# Side-chain replacements in a minibinder against a HicB antitoxin

The target is the type II toxin-antitoxin system HicB family antitoxin from Lactiplantibacillus.

Target sequence: MLVSYPALFYYDSSESVPFFITFPDFKNSSTQGKNVTDAMAMATDWLGINGADYLENGHMIPAPSALAVISLKQNNPYPNDLHYDSEQSFKSMVLVDLEAYLNGKTKVQKKLSQFRSR

Starting binder sequence: MASLEDFTPGEIYSMLFNRKYLGEKVLPLITPESFKAVLEKYPQLKEQLRKAAEIYPEEYKEIIKELE

The two are predicted to dock like this:
């Protein structure tokens, strides 16, 4: 099952891992990334793990917000403490296949499953 | 008092990387004993603990060592 959620990518060059990533549709949601590519991968992985847990427990997953209605400023989870470079920070939709994360499957488990199905 | 097992895997994942804003609140909850219980339920979080230990080795490297 393919789903997309918006994520906010806060950049701060003073941090050793400069991207702090949040997911406005989920409470207490964050991860980090070393660069844009790593940050996008970490965001997909976070959504996959958390989203699959909703499905496995029969819980309603939050509906994704439209990218247009969120912003770095309005949806900053720590507005007094999270400082960011607005020129290097961004928002993006993040695509994830929740079925790839079902039953706690990892990349290794998914690879073996695909190999078996050949 | 909440235990680590009461959180969703996404919340636990977030706690591993949110040292700046949650560190003093969540670091005491993340121990070899508590994370072993988490990994029985959510084995996929072991890779995320390894990634967090690359960023925060003082916090997590000993925990990983005891879980291996």
């Amino acid at each position: 099952m393919l789903v997309s959620y918006p994520a906010l990518f806060y950049y701060d060059s003073s941090e050793s891992v400069p991207f702090f990533i949040t997911f406005p549709d989920f409470k207490n949601s964050s991860t980090q990334g070393k660069n844009v590519t790593d940050a996008m991968a970490m965001a997909t992985d976070w959504l996959g793990i958390n989203g699959a847990d909703y499905l496995e427990n029969g819980h309603m997953i939050p509906a994704p917000s439209a990218l247009a209605v969120i912003s770095l400023k309005q949806n900053n989870p720590y507005p007094n403490d999270l400082h960011y470079d607005s020129e290097q920070s961004f928002k993006s939709m993040v695509l994830v296949d929740l079925e790839a994360y079902l039953n706690g499957k990892t990349k290794v488990q998914k690879k073996l499953s695909q190999f078996r199905s050949r | 008092m909440a235990s680590l097992e009461d959180f969703t895997p996404g919340e636990i994942y977030s706690m591993l990387f949110n040292r700046k804003y949650l560190g003093e609140k969540v670091l005491p909850l993340i121990t070899p004993e508590s994370f072993k219980a988490v990994l029985e339920k959510y084995p996929q979080l072991k890779e995320q603990l390894r990634k967090a230990a690359e960023i925060y080795p003082e916090e997590y490297k000993e925990i990983i060592k005891e879980l291996e």

All structures and outcomes here are computed by comparing predicted interfaces, not measured.

## Trial 1: Asn18Ile and Gln48Gly

Binder Asn18 touches target Phe20 and hydrogen-bonds to Tyr78, while binder Gln48 hydrogen-bonds to target Asp45 and touches Ile49. What do isoleucine and glycine do in their places?

Result: Computed binding goes down, so the starting binder remains the working design. No reliable pose emerges, but losing two hydrogen-bonding amides may be the cause.

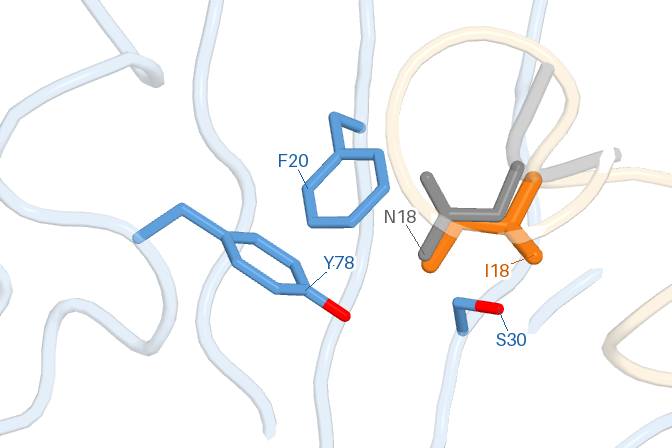
Asn18Ile, with the old side chain gray, the new one orange, and target Phe20, Ser30 and Tyr78 blue. Dashes in these pictures mark polar contacts in a single prediction; the text follows the consensus of the predictions, so the two can differ.

## Trial 2: Lys51Arg

Lys51, in binder helix 3, only grazes target Met42 and Asp45. Does arginine make a difference?

Result: Predicted binding is essentially unchanged, and lysine stays. Arginine forms a salt bridge with target Asp38 and rests against Met42, perhaps offset by a lost hydrogen bond between binder Thr8 and target Asn50.

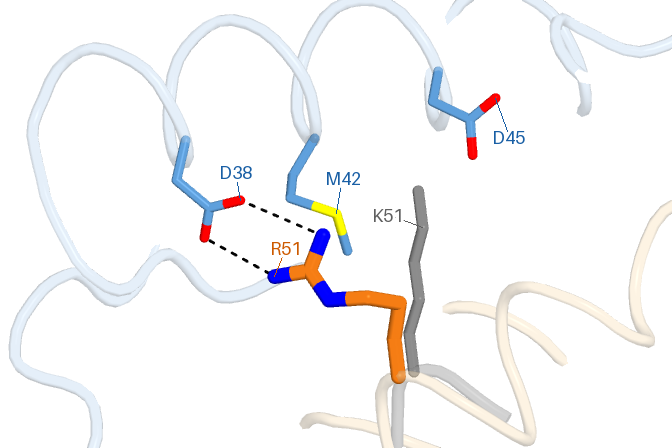
Lys51Arg beside target Asp38, Met42 and Asp45.

## Trial 3: Pro9Ile and Ile30Leu

Pro9, in binder helix 1, lies against target Ile49 and Asp53, while binder loop residue Ile30 has no lasting target contact. How do isoleucine and leucine compare?

Result: Predicted affinity increases, and both replacements enter the working design. Ile9 keeps proline's partners, and Leu30 gains none. A branched hydrocarbon may fit target Ile49 better, but the contacts do not explain the gain, and neither replacement is tested alone.

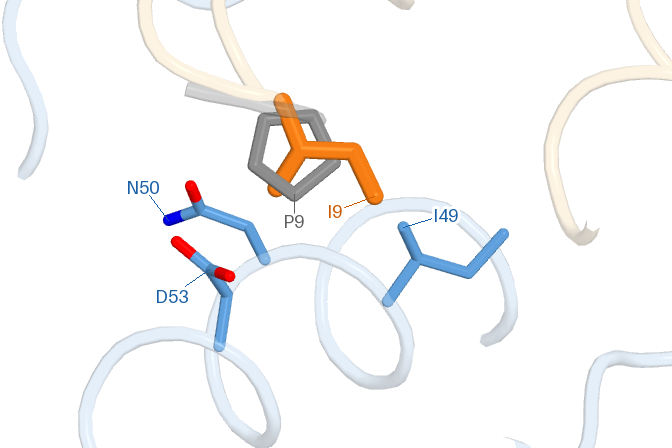
Pro9Ile beside target Ile49, Asn50 and Asp53.

## Trial 4: Ile9Arg, Ser14Tyr and Glu47Val

Binder Ile9 touches target Ile49 and Asp53. Binder Ser14 hydrogen-bonds to target Trp46 and the backbone of Asn28 and Ser30, while binder Glu47 lacks a steady partner. What follows from arginine, tyrosine and valine?

Result: Predicted binding is far weaker, and the set is dropped. The pose is uncertain, though tyrosine may crowd serine's site and a charge may suit position 9 poorly.

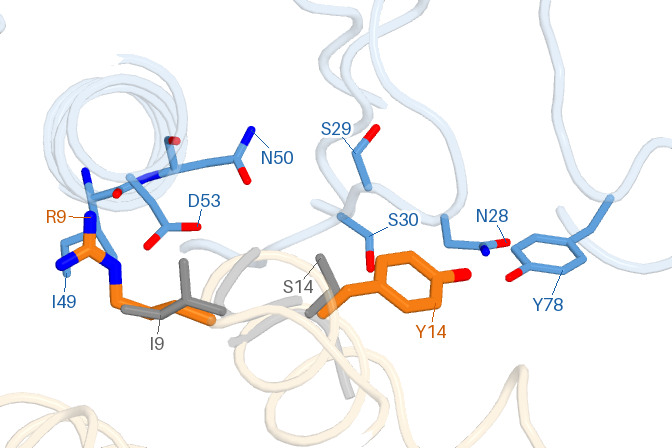
Ser14Tyr and Ile9Arg overlaid on the earlier pose, near target Asn28, Ser30, Ile49 and Asp53.

## Trial 5: Asn18Leu and Gln44Leu

Binder Asn18 contacts target Phe20 and Tyr78, and binder Gln44 brushes target Ile49. What if both become leucine?

Result: The pair is inferior by the score and is not kept. Leu18 meets target Phe20 and Ser30, and Leu44 meets target Ile49 and Tyr101. This packing may not repay the lost hydrogen bond to target Tyr78.

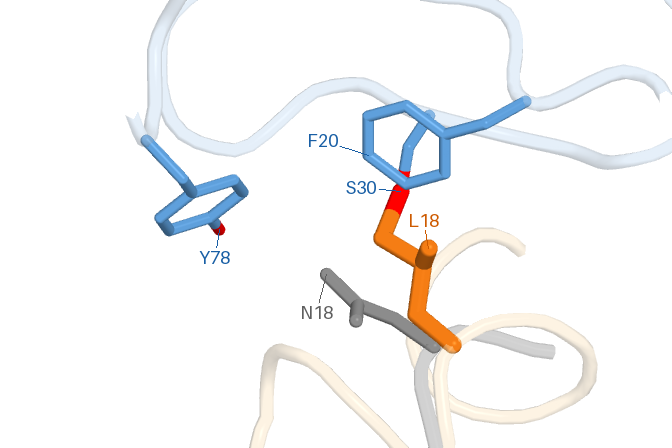
Asn18Leu among target Phe20, Ser30 and Tyr78.

## Trial 6: Ile9Glu

Binder Ile9 sits against target Ile49 and Asp53. How does glutamate fare there?

Result: Computed binding goes down sharply, so isoleucine stays. No dependable pose is found, but repulsion from target Asp53 and lost hydrophobic packing are plausible causes.

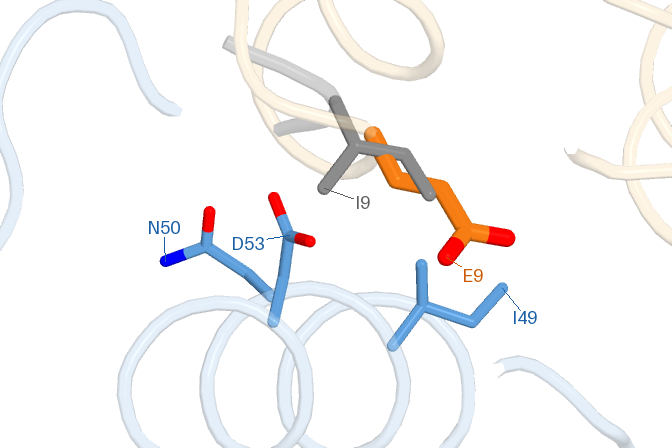
Ile9Glu near target Ile49, Asn50 and Asp53.

## Trial 7: Ser14Leu

Binder Ser14 nestles against target Ser29 and Ser30, hydrogen-bonding to that loop's backbone and to target Trp46. What does leucine do?

Result: Predicted affinity decreases greatly, and serine stays. The binder cannot be placed with confidence. Leucine lacks the hydroxyl and, like tyrosine, is probably too bulky here.

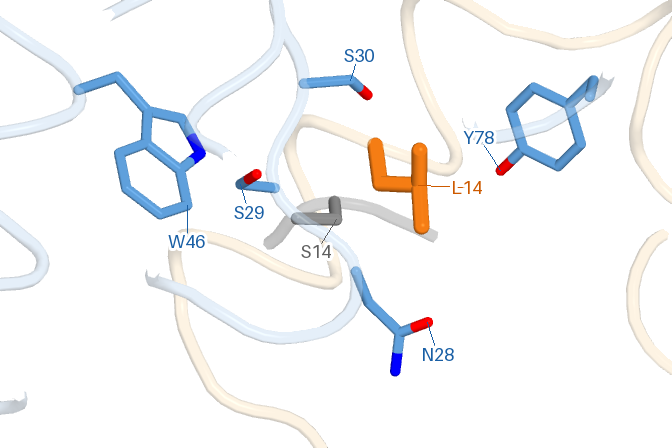
Ser14Leu with target Asn28, Ser29, Ser30 and Trp46.

## Trial 8: Glu11Gln, Gln44His and Glu47Met

On the binder, Glu11 hydrogen-bonds to target Asn28, Gln44 skims target Ile49, and Glu47 has no steady contact. What happens with glutamine, histidine and methionine?

Result: The combination is predicted to diminish binding severely and is discarded. Two negative charges disappear, but without a trustworthy pose the cause remains unclear.

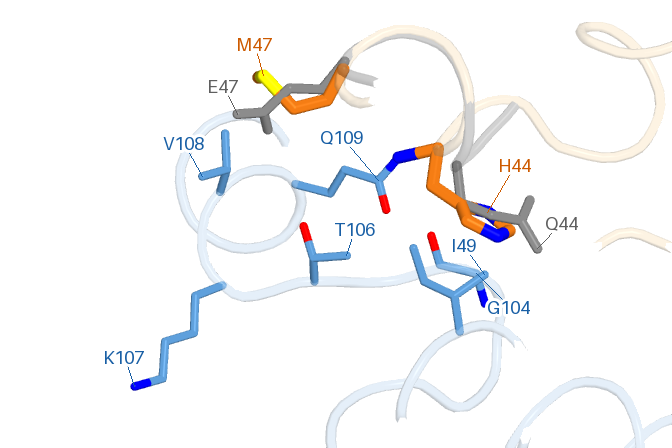
Gln44His and Glu47Met near target Ile49, Gly104, Lys107 and Val108.

## Trial 9: Ile55Trp

Ile55, in binder helix 3, touches target Val17. What is the effect of tryptophan?

Result: Predicted binding is stronger, and Trp55 joins the working design. It keeps target Val17 and reaches Gln32, Lys34 and Met42, while binder Ser14 gains a backbone hydrogen bond to target Ser30. The broad ring probably covers surface that isoleucine cannot reach.

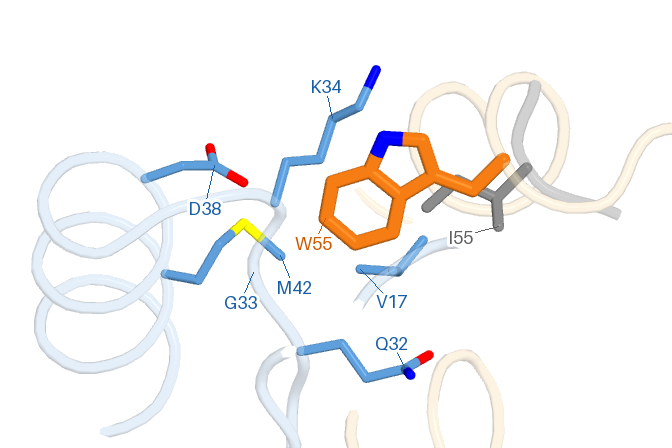
Ile55Trp with target Val17, Gln32, Lys34 and Met42.

## Trial 10: Phe17Met

Phe17, in binder helix 1, rests on target Thr31, Gln32 and Met42. How does methionine compare?

Result: It is far inferior by the score, so phenylalanine stays. Met17 makes only a backbone hydrogen bond to target Gln32, and binder Leu45 loses contact with target Ile49. A flexible chain seems a poor substitute for the flat ring.

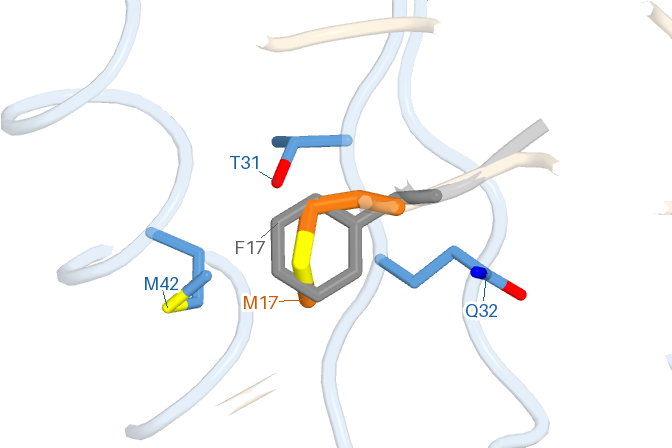
Phe17Met beside target Thr31, Gln32 and Met42.

## Trial 11: Phe17Met, Lys51Arg and Trp55Ile

Binder Phe17 and Trp55 both touch target Gln32 and Met42, and binder Lys51 now pairs with target Asp38 and touches Met42. What if methionine takes position 17, arginine 51 and isoleucine 55?

Result: Computed binding goes down steeply, and the working design stands. Arg51 preserves lysine's contacts, but neither Met17 nor Ile55 reaches target Met42. Losing both rings is the likely cost, consistent with the single replacements.

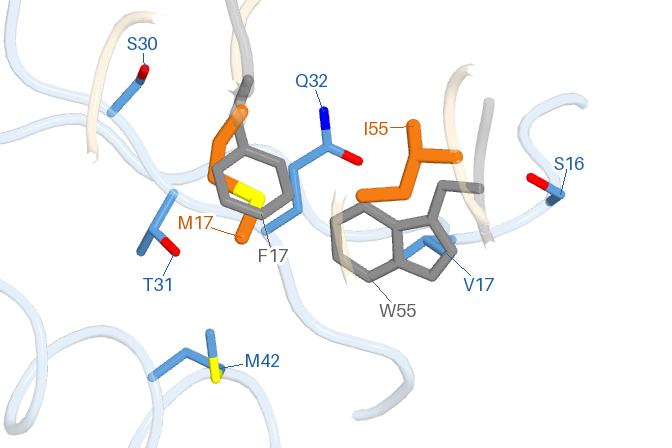
Trp55Ile and Phe17Met near target Val17, Thr31, Gln32 and Met42, with the old binder overlaid on the new pose.

## Trial 12: Asn18Ser, Tyr21Arg and Trp55Ala

Binder Asn18 and Tyr21 share target Phe20 and Tyr78, and binder Trp55 spans target Val17, Gln32, Lys34 and Met42. What do serine, arginine and alanine bring?

Result: Predicted affinity decreases markedly, and none is retained. Ser18 has no steady partner, Arg21 holds only target Tyr78, and Ala55 scarcely reaches the target. Thinner packing at both patches is probably responsible.

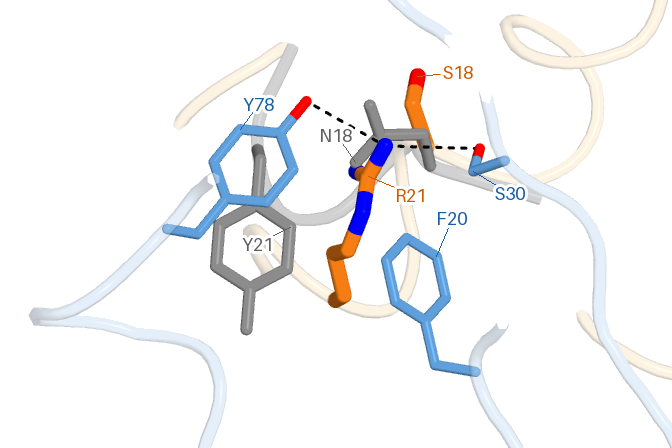
Tyr21Arg and Asn18Ser near target Phe20, Ser30 and Tyr78, with the old binder overlaid on the new pose.

## Trial 13: Glu11Leu and Tyr21Arg

Binder Glu11 now just brushes target Asn28, while binder Tyr21 lies among target Phe20, Tyr78, Asp81 and Leu82. How do leucine and arginine perform?

Result: Predicted binding is much weaker, and both are set aside. There is no reliable pose. Arginine may suit this largely hydrophobic patch poorly, although it is never tested alone.

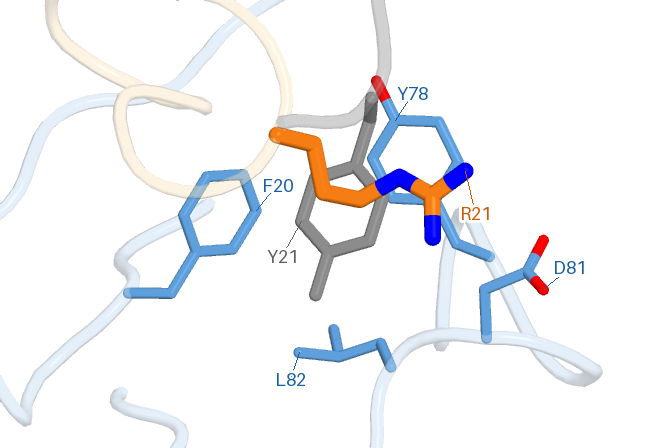
Tyr21Arg overlaid on the earlier pose, with target Phe20, Tyr78, Asp81 and Leu82.

## Trial 14: Gly10Ala, Tyr42Arg and Gln48Phe

On the binder, Gly10 hydrogen-bonds through its backbone to target Trp46, Tyr42 grazes target Asp53, and Gln48 contacts target Asp45 and Ile49. What comes of alanine, arginine and phenylalanine?

Result: The trio is predicted to diminish binding greatly and is dropped. Ala10 presses on target Trp46 and Asn50, Phe48 lies on target Asp45 and Ile49, and Arg42 has no steady contact. Binder Tyr13 loses its hydrogen bond to target Asp45 and its contact with Ile49, meeting target Thr31 instead. Added bulk may be shifting the interface.

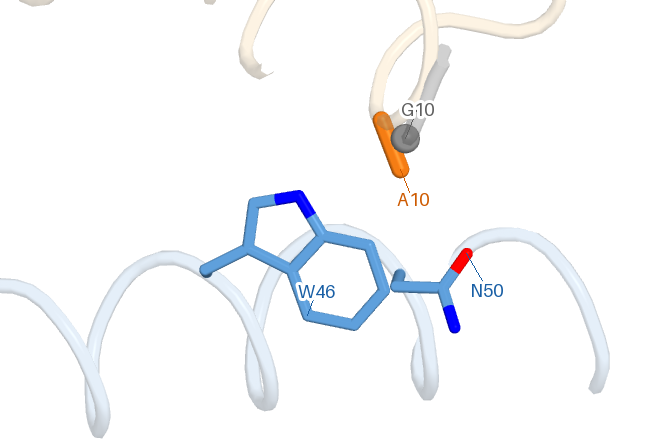
Gly10Ala beside target Trp46 and Asn50.

## Trial 15: Asn18Gln, Gln48Val and Lys51Arg

On the binder, Asn18 hydrogen-bonds to target Tyr78, Gln48 to target Asp45, and Lys51 pairs with target Asp38. What happens with glutamine, valine and arginine?

Result: Computed binding goes up, and all three enter the working design. Gln18 retains target Phe20 and Tyr78 and adds a hydrogen bond to the target Asn28 backbone, which binder Ser14 releases. Val48 gives up the Asp45 bond, and Arg51 keeps the salt bridge. The longer amide at 18 may help, but no replacement can take sole credit.

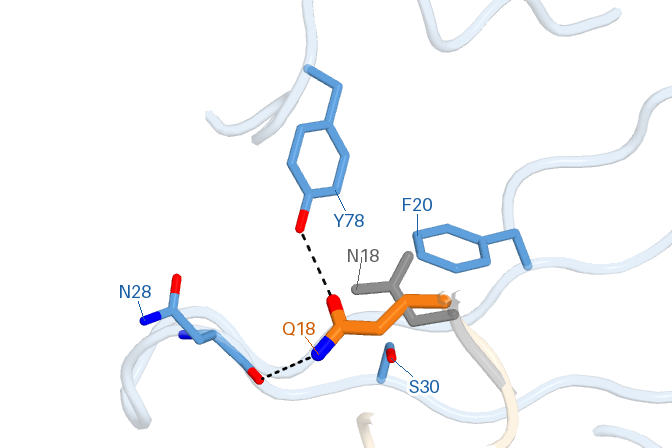
Asn18Gln with target Phe20, Asn28, Ser30 and Tyr78.

## Trial 16: Phe17Met

Binder Phe17 still touches target Thr31, Gln32 and Met42. How does methionine behave in the updated working design?

Result: Predicted affinity decreases sharply, and phenylalanine remains. Met17 touches target Thr31 and Met42 but misses Gln32, and binder Gln18 loses its bond to target Asn28. The ring may help seat helix 1.

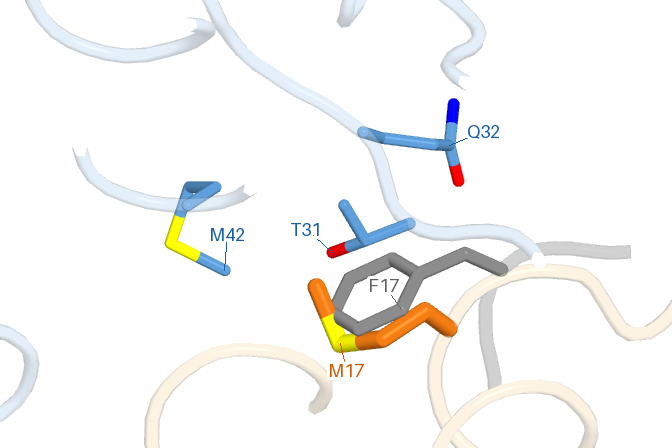
Phe17Met with target Thr31, Gln32 and Met42.

## Trial 17: Tyr13Asn, Tyr21Met and Arg51Tyr

Binder Tyr13 hydrogen-bonds to target Asp45 and touches Trp46 and Ile49. Binder Tyr21 meets target Phe20, Tyr78 and Asp81, and binder Arg51 pairs with target Asp38. What do asparagine, methionine and tyrosine change?

Result: The variant is far inferior by the score and is not adopted. Asn13 keeps only target Trp46, and Met21 loses target Asp81. Tyr51 trades the salt bridge for a hydrogen bond and reaches target Val108 and Leu112, which apparently does not offset the losses.

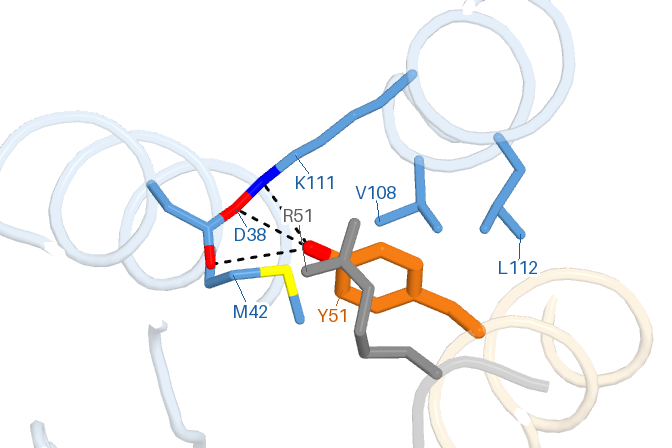
Arg51Tyr near target Asp38, Met42, Val108 and Leu112.

## The final design and what the target wants

The best design overall carries Pro9Ile, Asn18Gln, Ile30Leu, Gln48Val, Lys51Arg and Ile55Trp. Its interface is modelled with confidence, and its predicted binding is far stronger than the starting binder's.

Final sequence: MASLEDFTIGEIYSMLFQRKYLGEKVLPLLTPESFKAVLEKYPQLKEVLRRAAEWYPEEYKEIIKELE

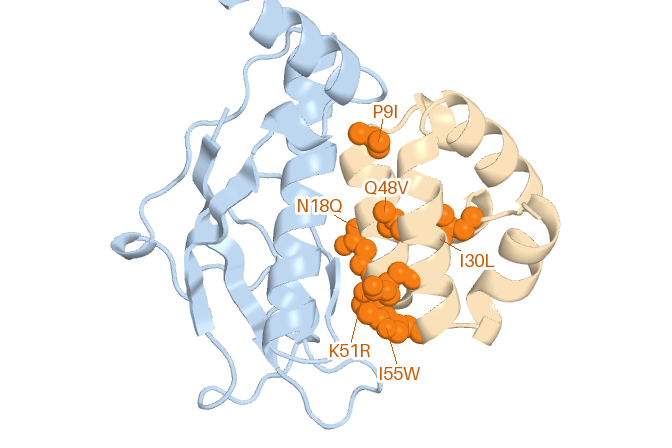
The final complex, with the target pale blue, the binder pale orange, and side chains that differ from the start as orange spheres.

Binder helices 1 and 3 carry the interface. The predictions most clearly favor aromatic rings at binder positions 17 and 55, over target Gln32 and Met42. Single replacements also support a small hydrogen-bonding serine at 14 and isoleucine over glutamate at 9.

Combined replacements give less certain support for binder Gly10 against target Trp46, Tyr13 bonding to target Asp45, and Gln18 and Tyr21 beside target Phe20 and Tyr78. They also suggest keeping a positive side chain at 51, facing target Asp38.

On the binder, the predictions favor avoiding bulk at 14 and possibly 10, charge at 9, purely hydrocarbon side chains at 18, and removal of the rings at 13, 17, 21 and 55.